A minibinder against a DUF4304 domain-containing protein

The surface that this binder covers on its target, a DUF4304 domain-containing protein, is made of one face of a helix, a long loop and the start of the strand that follows the loop. It mixes hydrophobic side chains with charged ones and with backbone groups available for hydrogen bonds. The binder is a largely helical miniprotein of 87 residues. All structures and effects on binding described here are computed, not measured.

Target sequence: MESDIERNAQDWFRFMVDTNLAPGLRALGFFGVGRRFRIEGASHWGEVLVEQARSFTARAVRFTVHVGVISRDEWAEQLRVRPYYPANEVTRTHAGWQAPIGELVTVAGHSIGELWWELEVGRPFDSLSNEVLTAVREFALPAIRTHMDRT

Starting binder sequence: MSEFERELARMSKAELRELLREYERAARSYEAAHRRYPGLSPAERAAIAPTVPPGSGPISSSLYLKIARGLRARARLIADAIEELDQ

A model of the two together, with the target as the first chain:
Amino acid sequence: MESDIERNAQDWFRFMVDTNLAPGLRALGFFGVGRRFRIEGASHWGEVLVEQARSFTARAVRFTVHVGVISRDEWAEQLRVRPYYPANEVTRTHAGWQAPIGELVTVAGHSIGELWWELEVGRPFDSLSNEVLTAVREFALPAIRTHMDRT
Amino acid sequence: MSEFERELARMSKAELRELLREYERAARSYEAAHRRYPGLSPAERAAIAPTVPPGSGPISSSLYLKIARGLRARARLIADAIEELDQ
């Protein structure tokens, strides 16, 4: 009974990711399944991870976007050192560049720090998903491209 | 204490006042962009807010309000830091 309530908000979050975010991210040049989406550069992997907050209720899920870039050589080394890492995950490792998307939204060299969204059961999420995709296009992609041009 | 608050604690009063002005100016700019959005033509909206999600028009101006609110929250921390120096 409590799990059914939690599944309701979680079910809608999964649906929004699959139905709205994944197609929008693919239109931006990303590929992926679930909550992890990658973009390939000449010598680097870029990734956005749609990251759910640890605490949630049956009625609401908070989430953000985590952004990462790692060279293919450095990623291969990480897999040799830590073979238990999933081959398709480049963010949340101890290597490469990474940042939460809120740190990428800057004014005069200072960021807003955090950028979170909340999906609530019973509320439409088209405008919510549009906000997320706009933030990825305006802030995450330029940062990914910048960090791919290093090395 | 957040990393941002620790950075503020290391700043002079003059630096804090300049930072506060920058944050407030940025917040007003995003608020103005958000208010302008309903009066724009479809072409003007497309030029400033990409259409990505299926089934609805561009609603990306709500992101600008969310950013402005984040900037205002940080401006309050800067103002608090200035007030601490006045005590």

In the starting model, the binder's fourth helix runs across the site. Its Ser62 and Leu63 meet the target helix, Lys66 lies against target Leu115 and Trp117, Ile67 against target Val105 and Phe139, and Leu71 against target Val107 and Ile112, while Arg74 reaches target Ser111. The binder's second helix contacts the target loop through Leu19, Tyr23 and Ala26, and a binder loop preceding the fourth helix skirts the target helix. Every swap is in the binder, and each variant is made from and compared with the running best, initially the starting design.

1. Leu19Gly with Tyr23Phe leaves predicted binding about the same. Both positions are in the second helix and originally rest on target His110, with the tyrosine also hydrogen bonding to the backbone of target Ser111. Phenylalanine keeps the histidine contact but has no hydroxyl for the bond, and glycine makes no lasting contact. Elsewhere, binder Leu71 leaves target Val107 and the backbone of binder Gly57 gains a hydrogen bond to target Arg137. The leucine and the hydroxyl appear dispensable, though the new bond may offset a loss. Neither swap is kept.

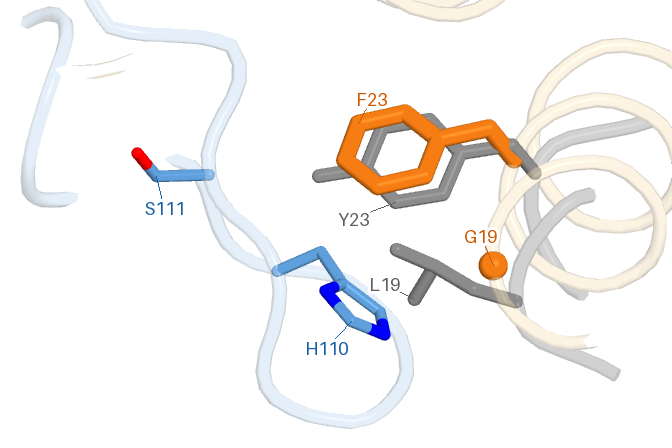
Tyr23Phe and Leu19Gly beside target His110 and Ser111, with old side chains in gray, new ones in orange and target residues in blue. The close-ups each come from a single predicted structure, whose polar contacts are dashed; the text goes by what most predictions agree on, which may be fewer bonds.

2. Ser56Asp with Lys66Gln gives a far poorer predicted binder. Ser56, in the binder loop, has no stable contact to lose, whereas Lys66, in the fourth helix, lies along target Leu115 and Trp117 and hydrogen bonds to the backbone of target Trp116. The variant cannot be placed reliably on the target, so there are no new contacts to read. The lysine is the likelier cause, but this pair alone cannot separate the two swaps, and both are dropped.

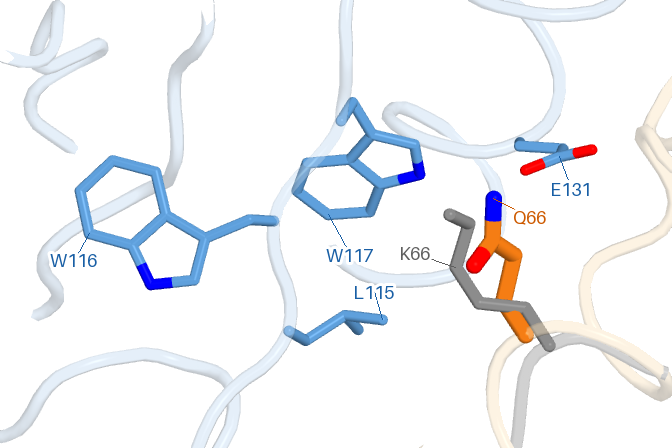
Lys66Gln with target Leu115, Trp116, Trp117 and Glu131.

3. Lys66Gln alone is predicted to impair binding severely. Again no dependable bound arrangement emerges, so this swap is enough to cause the damage without Ser56Asp. Lysine offers a long hydrocarbon stem to lay against the target's leucine and tryptophan, and a charged tip that can donate a hydrogen bond to a backbone carbonyl. Glutamine is shorter and neutral, and probably cannot do both jobs at once. Lys66 stays.

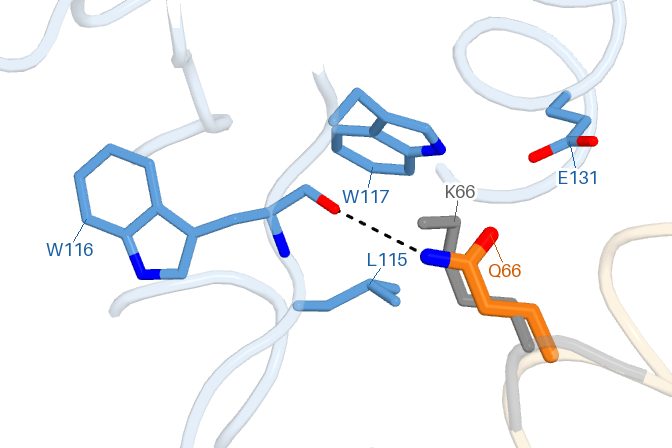
The Lys66Gln swap near target Leu115, Trp116, Trp117 and Glu131.

4. With Tyr23Asp and Arg74Val, the design is a much poorer predicted binder. In the running best, Tyr23 from the second helix and Arg74 from the fourth both hydrogen bond to the backbone of target Ser111, while covering target His110 and Ile112 respectively. The variant has no trustworthy pose. Two short replacements plausibly release this part of the target loop from both helices, although the share of each is unknown. Neither is carried forward.

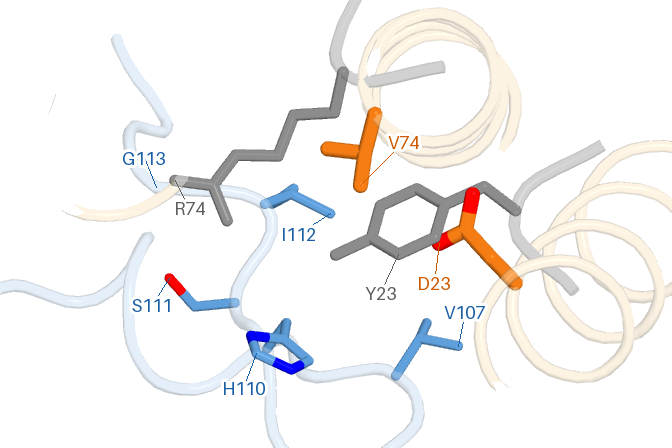
Arg74Val and Tyr23Asp with target Val107, His110, Ser111, Ile112 and Gly113.

5. Tyr23Gln is predicted to impair binding. Glutamine only grazes target His110 and does not reproduce the hydrogen bond to target Ser111. Since phenylalanine also lacks that bond and is tolerated in variant 1, the more important loss is probably the aromatic ring, whose broad, flat face suits a histidine neighbour better than a flexible amide does. The running best keeps its tyrosine.

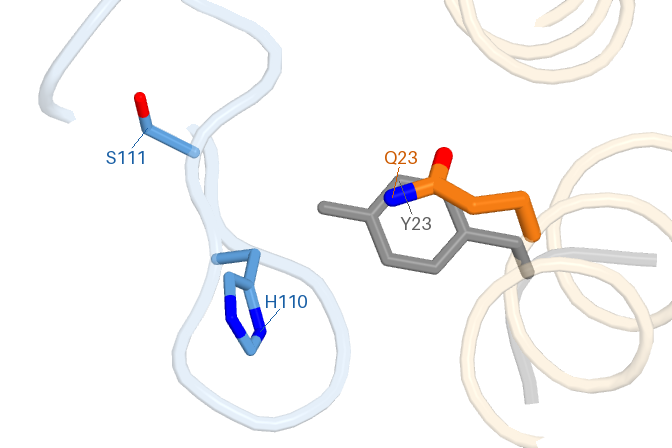
Tyr23Gln next to target His110 and Ser111.

6. Leu19Thr together with Arg74Pro makes a far poorer predicted binder. The original residues contact target His110 and target Ser111 and Ile112, respectively, and the variant finds no convincing position on the target. Proline cannot reach as arginine does and, lacking a backbone amide hydrogen, may distort the fourth helix. Position 19 accepts glycine in variant 1, which points suspicion at the proline without proving it. Both swaps are discarded.

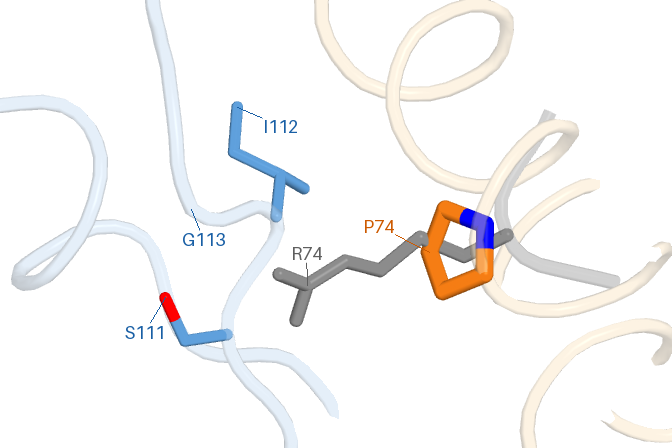
Arg74Pro with target Ser111, Ile112 and Gly113.

7. Leu63Met makes little difference to predicted binding. Leucine, in the fourth helix, sits against target Glu131, Thr134 and Ala135; methionine contacts target Glu131 and Leu115, and the binder shifts. Binder Lys66 gains a salt bridge to target Glu131 but loses its bond to target Trp116, and binder Arg74 picks up target Gly113. Binder Ala26 and Ile67 lose target Val107 and Phe139, respectively. The gains and losses around this more flexible hydrophobic residue seem to balance, and the swap is not kept.

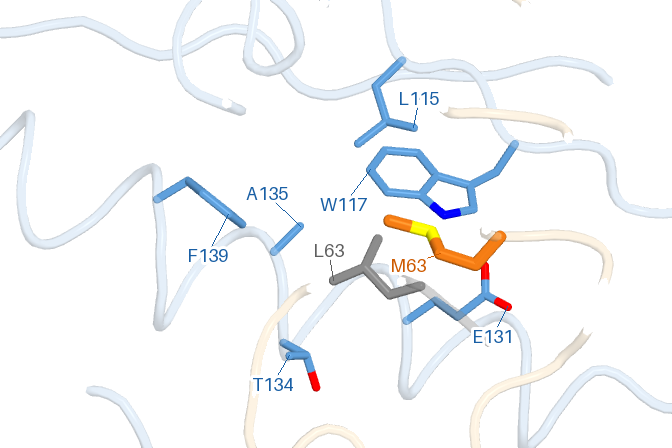
Leu63Met among target Leu115, Trp117, Glu131, Thr134, Ala135 and Phe139.

8. The Pro53Leu variant is neither a better nor a poorer predicted binder. Proline in the binder loop has no persistent contact, while leucine reaches target Pro23, Gly24 and Leu133, beyond the main site. Extra hydrophobic contact might be expected to help, and the contacts do not explain why it brings no gain here. The running best is unchanged.

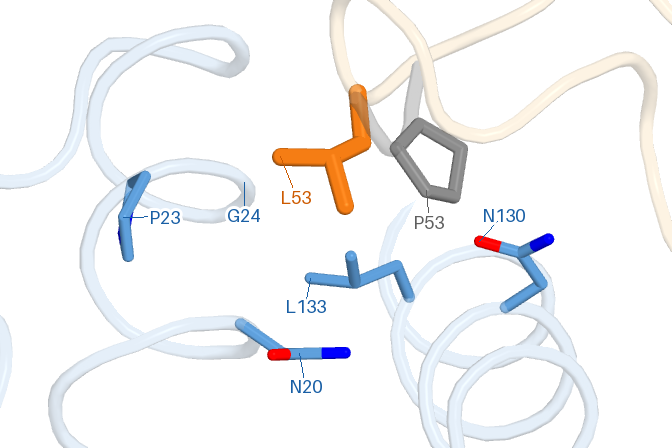
Pro53Leu with target Asn20, Pro23, Gly24, Asn130 and Leu133, the old binder laid onto the new pose.

9. Pro50Lys with Leu63Tyr is predicted to impair binding greatly. Pro50, in the binder loop, originally leans on target Arg137, and Leu63 fits against the target helix. No reliable complex is obtained for the variant. Lysine could be repelled by the arginine, and tyrosine could be too bulky for a place that accepts leucine or methionine, but neither effect is isolated. Both swaps are left behind.

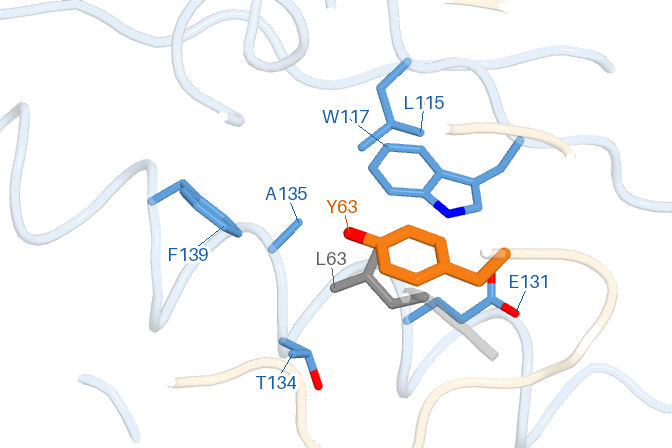
Leu63Tyr with target Leu115, Trp117, Glu131, Thr134, Ala135 and Phe139.

10. Tyr23Asn yields a poorer predicted binder. Asparagine loses both the contact with target His110 and the hydrogen bond to target Ser111, and merely brushes target Val107. This agrees with the glutamine result: a polar amide seems no substitute for a ring against this histidine. Tyr23 is retained.

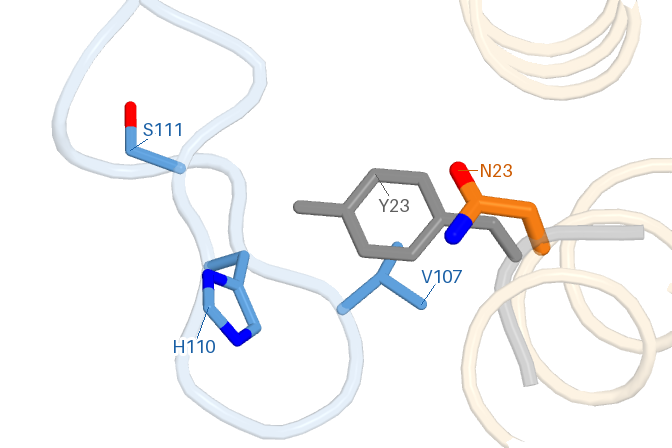
Tyr23Asn beside target Val107, His110 and Ser111.

11. After Ser62Thr, predicted binding is essentially unchanged. Serine, early in the fourth helix, both touches target Glu131 and hydrogen bonds to it. Threonine preserves the hydrogen bond, though not the close packing. Either hydroxyl apparently serves the carboxylate, and the added methyl group brings no evident benefit, so serine stays.

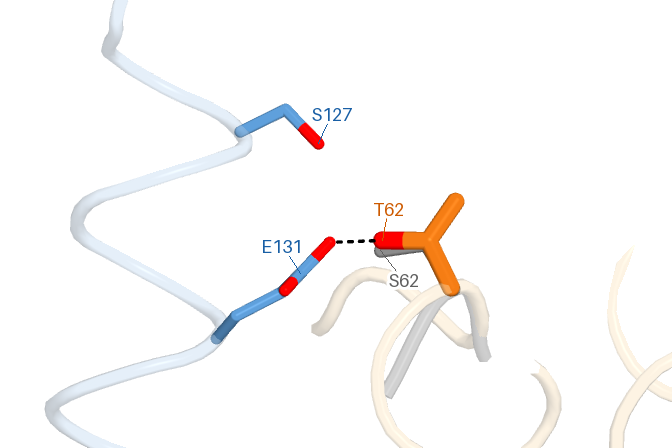
Ser62Thr with target Ser127 and Glu131.

12. Val52Ile has no clear effect on predicted binding. Valine in the binder loop makes no consistent contact, whereas the slightly longer isoleucine reaches target Arg137. Binder Glu7 also gains a hydrogen bond to target His110. These additions may be too exposed to solvent to count for much, and the swap is not adopted.

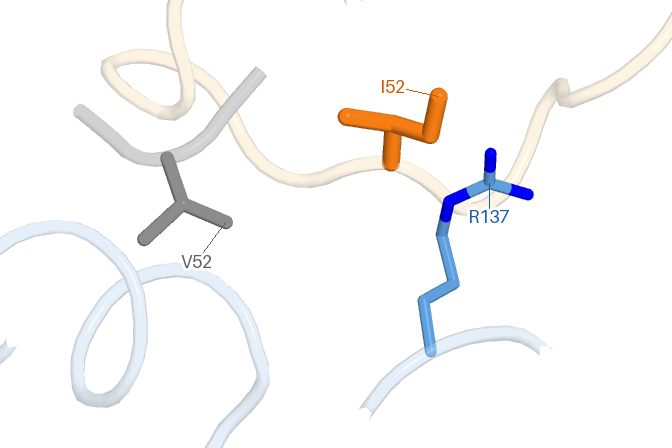
Val52Ile near target Arg137, with the old binder superposed on the new pose.

13. Phe4Ser combined with Tyr23Thr is a far poorer predicted binder. Phe4, in the first helix, only skims target His110, while Tyr23 lies firmly against it; the variant has no credible bound pose. Threonine removes the ring at position 23, and losing Phe4 may also loosen the binder's own fold. That could explain a larger loss than with glutamine or asparagine alone, but the two swaps are not separated. Neither is kept.

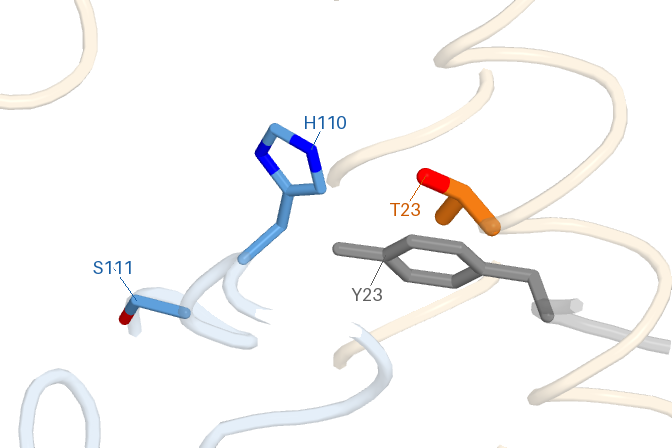
Tyr23Thr with target His110 and Ser111.

14. Ile59Pro leaves predicted binding about where it was. Isoleucine in the binder loop has no regular partner on the target, and proline comes only into glancing contact with target Thr134 and Arg137. The loop seems to accommodate proline's restricted backbone without profiting from it. The starting design remains the running best.

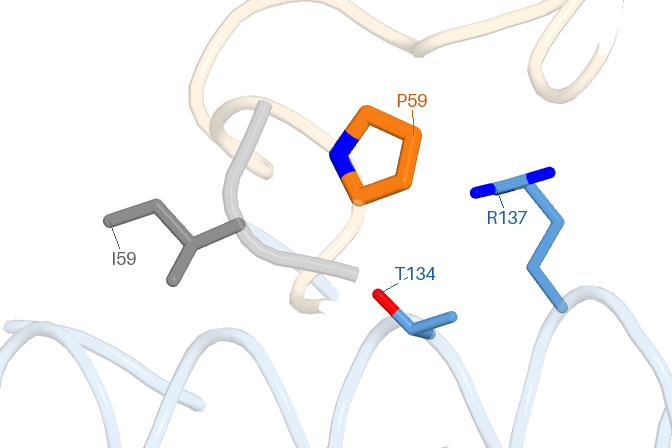
Ile59Pro near target Thr134 and Arg137, with the old binder overlaid on the new pose.

15. Gly57Ile is predicted to improve binding. Glycine at this loop position has no stable contact in the running best. Isoleucine settles against target Gly24, Leu28 and Leu133, and its backbone hydrogen bonds to target Arg137. A branched hydrophobic side chain suits that nonpolar patch, and the combination of packing and a backbone bond plausibly anchors the loop. This variant becomes the running best.

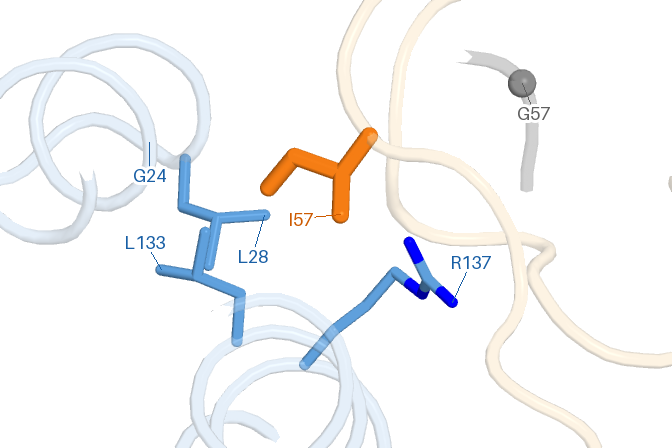
Gly57Ile with target Gly24, Leu28, Leu133 and Arg137, the old binder laid onto the new pose.

16. Ile59Leu gives a better predicted binder. In the running best, Ile59 lightly touches target Thr134 and Arg137, yet leucine holds no steady contact in this model, so local packing does not explain the gain. The binder as a whole shifts. In its second helix, Glu22 leaves target Ala108 to lie against and hydrogen bond with target His110, and Tyr30 meets target Val107. Binder Leu19 loses target His110, and binder Leu63 loses target Glu131. Moving the side-chain branch away from the backbone may let the loop seat the helices differently. The swap joins Gly57Ile in the running best.

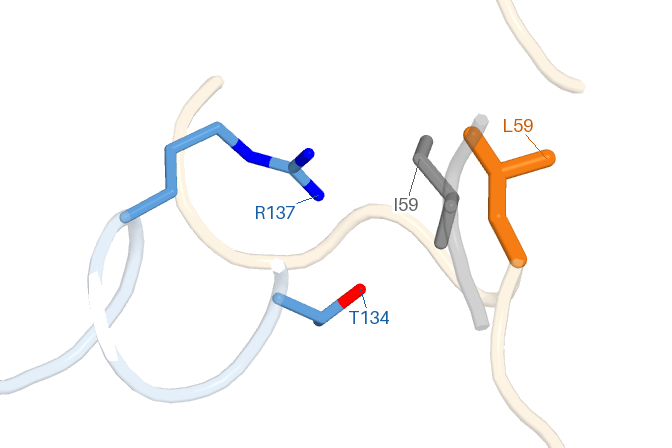
Ile59Leu beside target Thr134 and Arg137.

17. Pro53Gly with Ile57Gly, which restores the original residue at 57, is predicted to improve binding. In the shifted running best, Ile57 has already left its hydrophobic patch and only grazes target Arg137 and Glu138. Gly57 instead makes a backbone hydrogen bond to target Glu138, and the backbone of binder Pro58 gains one to target Arg137. Position 53 has no lasting contact before or after. The glycines may free the loop to present its backbone to these charged residues, though neither swap can be credited alone. The value of isoleucine at 57 seems to depend on the rest of the loop. Both swaps are carried forward.

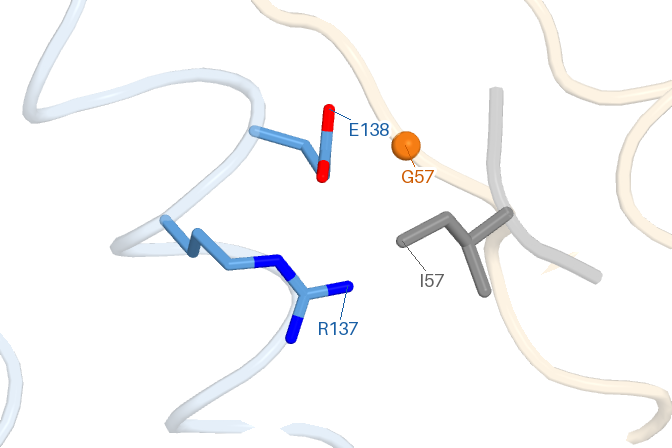
Ile57Gly with target Arg137 and Glu138.

18. Tyr30Phe with Gln87Arg produces a poorer predicted binder. Either ring at position 30 in the second helix rests on target Val107, and neither residue at the binder's C terminus engages the target consistently. The one contact lost is between binder Leu63 and target Ala135. The contacts do not show whether the missing hydroxyl or the added charge is responsible, and both swaps are dropped.

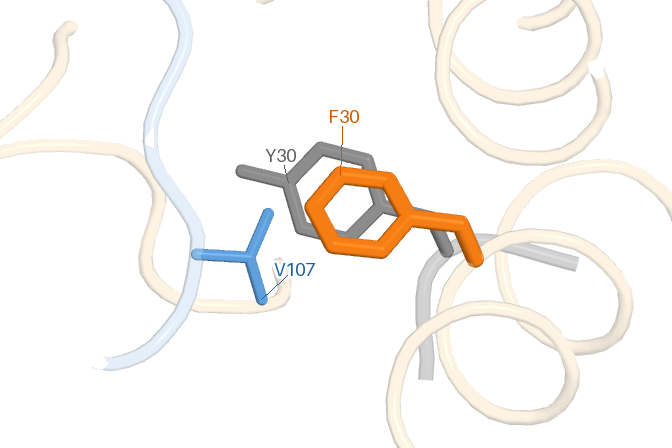
Tyr30Phe next to target Val107.

19. With Ala26Gly, predicted binding stays about level. Alanine in the second helix sets its methyl group against target Val107, which glycine scarcely reaches. Binder Tyr30 and Leu71 also cover that valine in the running best, which may make the methyl expendable. The swap is not kept.

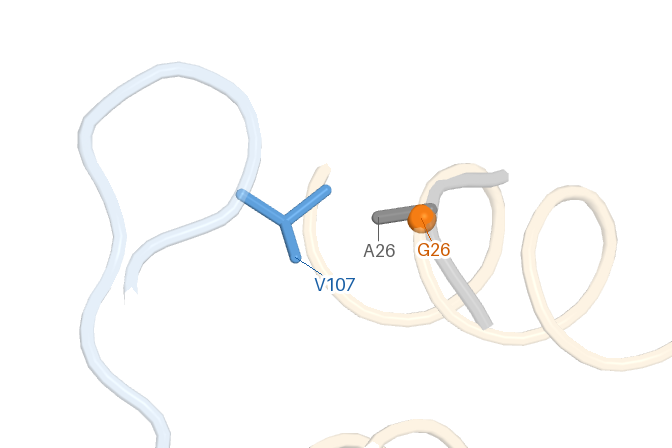
Ala26Gly beside target Val107.

The best design overall is variant 17, a far better predicted binder than the start, with a confidently modelled interface. Because position 57 returns to glycine, it differs from the start only by Pro53Gly and Ile59Leu, both in the binder loop. In this final model Leu59 does engage the target, lying against its Thr134, Glu138 and Phe139.

Final binder sequence: MSEFERELARMSKAELRELLREYERAARSYEAAHRRYPGLSPAERAAIAPTVGPGSGPLSSSLYLKIARGLRARARLIADAIEELDQ

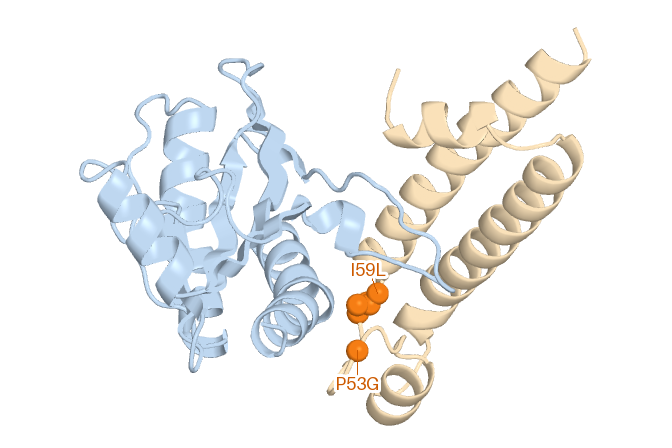
The whole final complex, with the target in pale blue, the binder in pale orange and the side chains that differ from the start as orange spheres.

Against this target, the predictions favor a binder whose fourth helix combines hydrophobic packing with long side chains that reach the target backbone. Lys66 is the clearest requirement, spanning target Leu115 to Trp117. Position 63 takes leucine or methionine, and position 62 a small hydroxyl residue for target Glu131. Arg74 appears worth keeping for target Ser111 and Ile112, although it is only changed in pairs. Ile67 and Leu71 cover the target's hydrophobic residues in the models but are untested. In the second helix, the predictions favor an aromatic ring at 23 against target His110, accompanied in the best design by Glu22 on the same histidine and Tyr30 on target Val107; the side chains at 19 and 26 seem to matter less.

In the binder loop, the favored combination is leucine at 59 with glycines at 53 and 57, where the backbone hydrogen bonds to target Arg137 and Glu138. Simply adding peripheral contacts does not reliably improve predicted binding. The predictions argue against glutamine at 66 and nonaromatic polar residues at 23 and, less certainly because the evidence comes from paired swaps, against tyrosine at 63 and valine or proline at 74.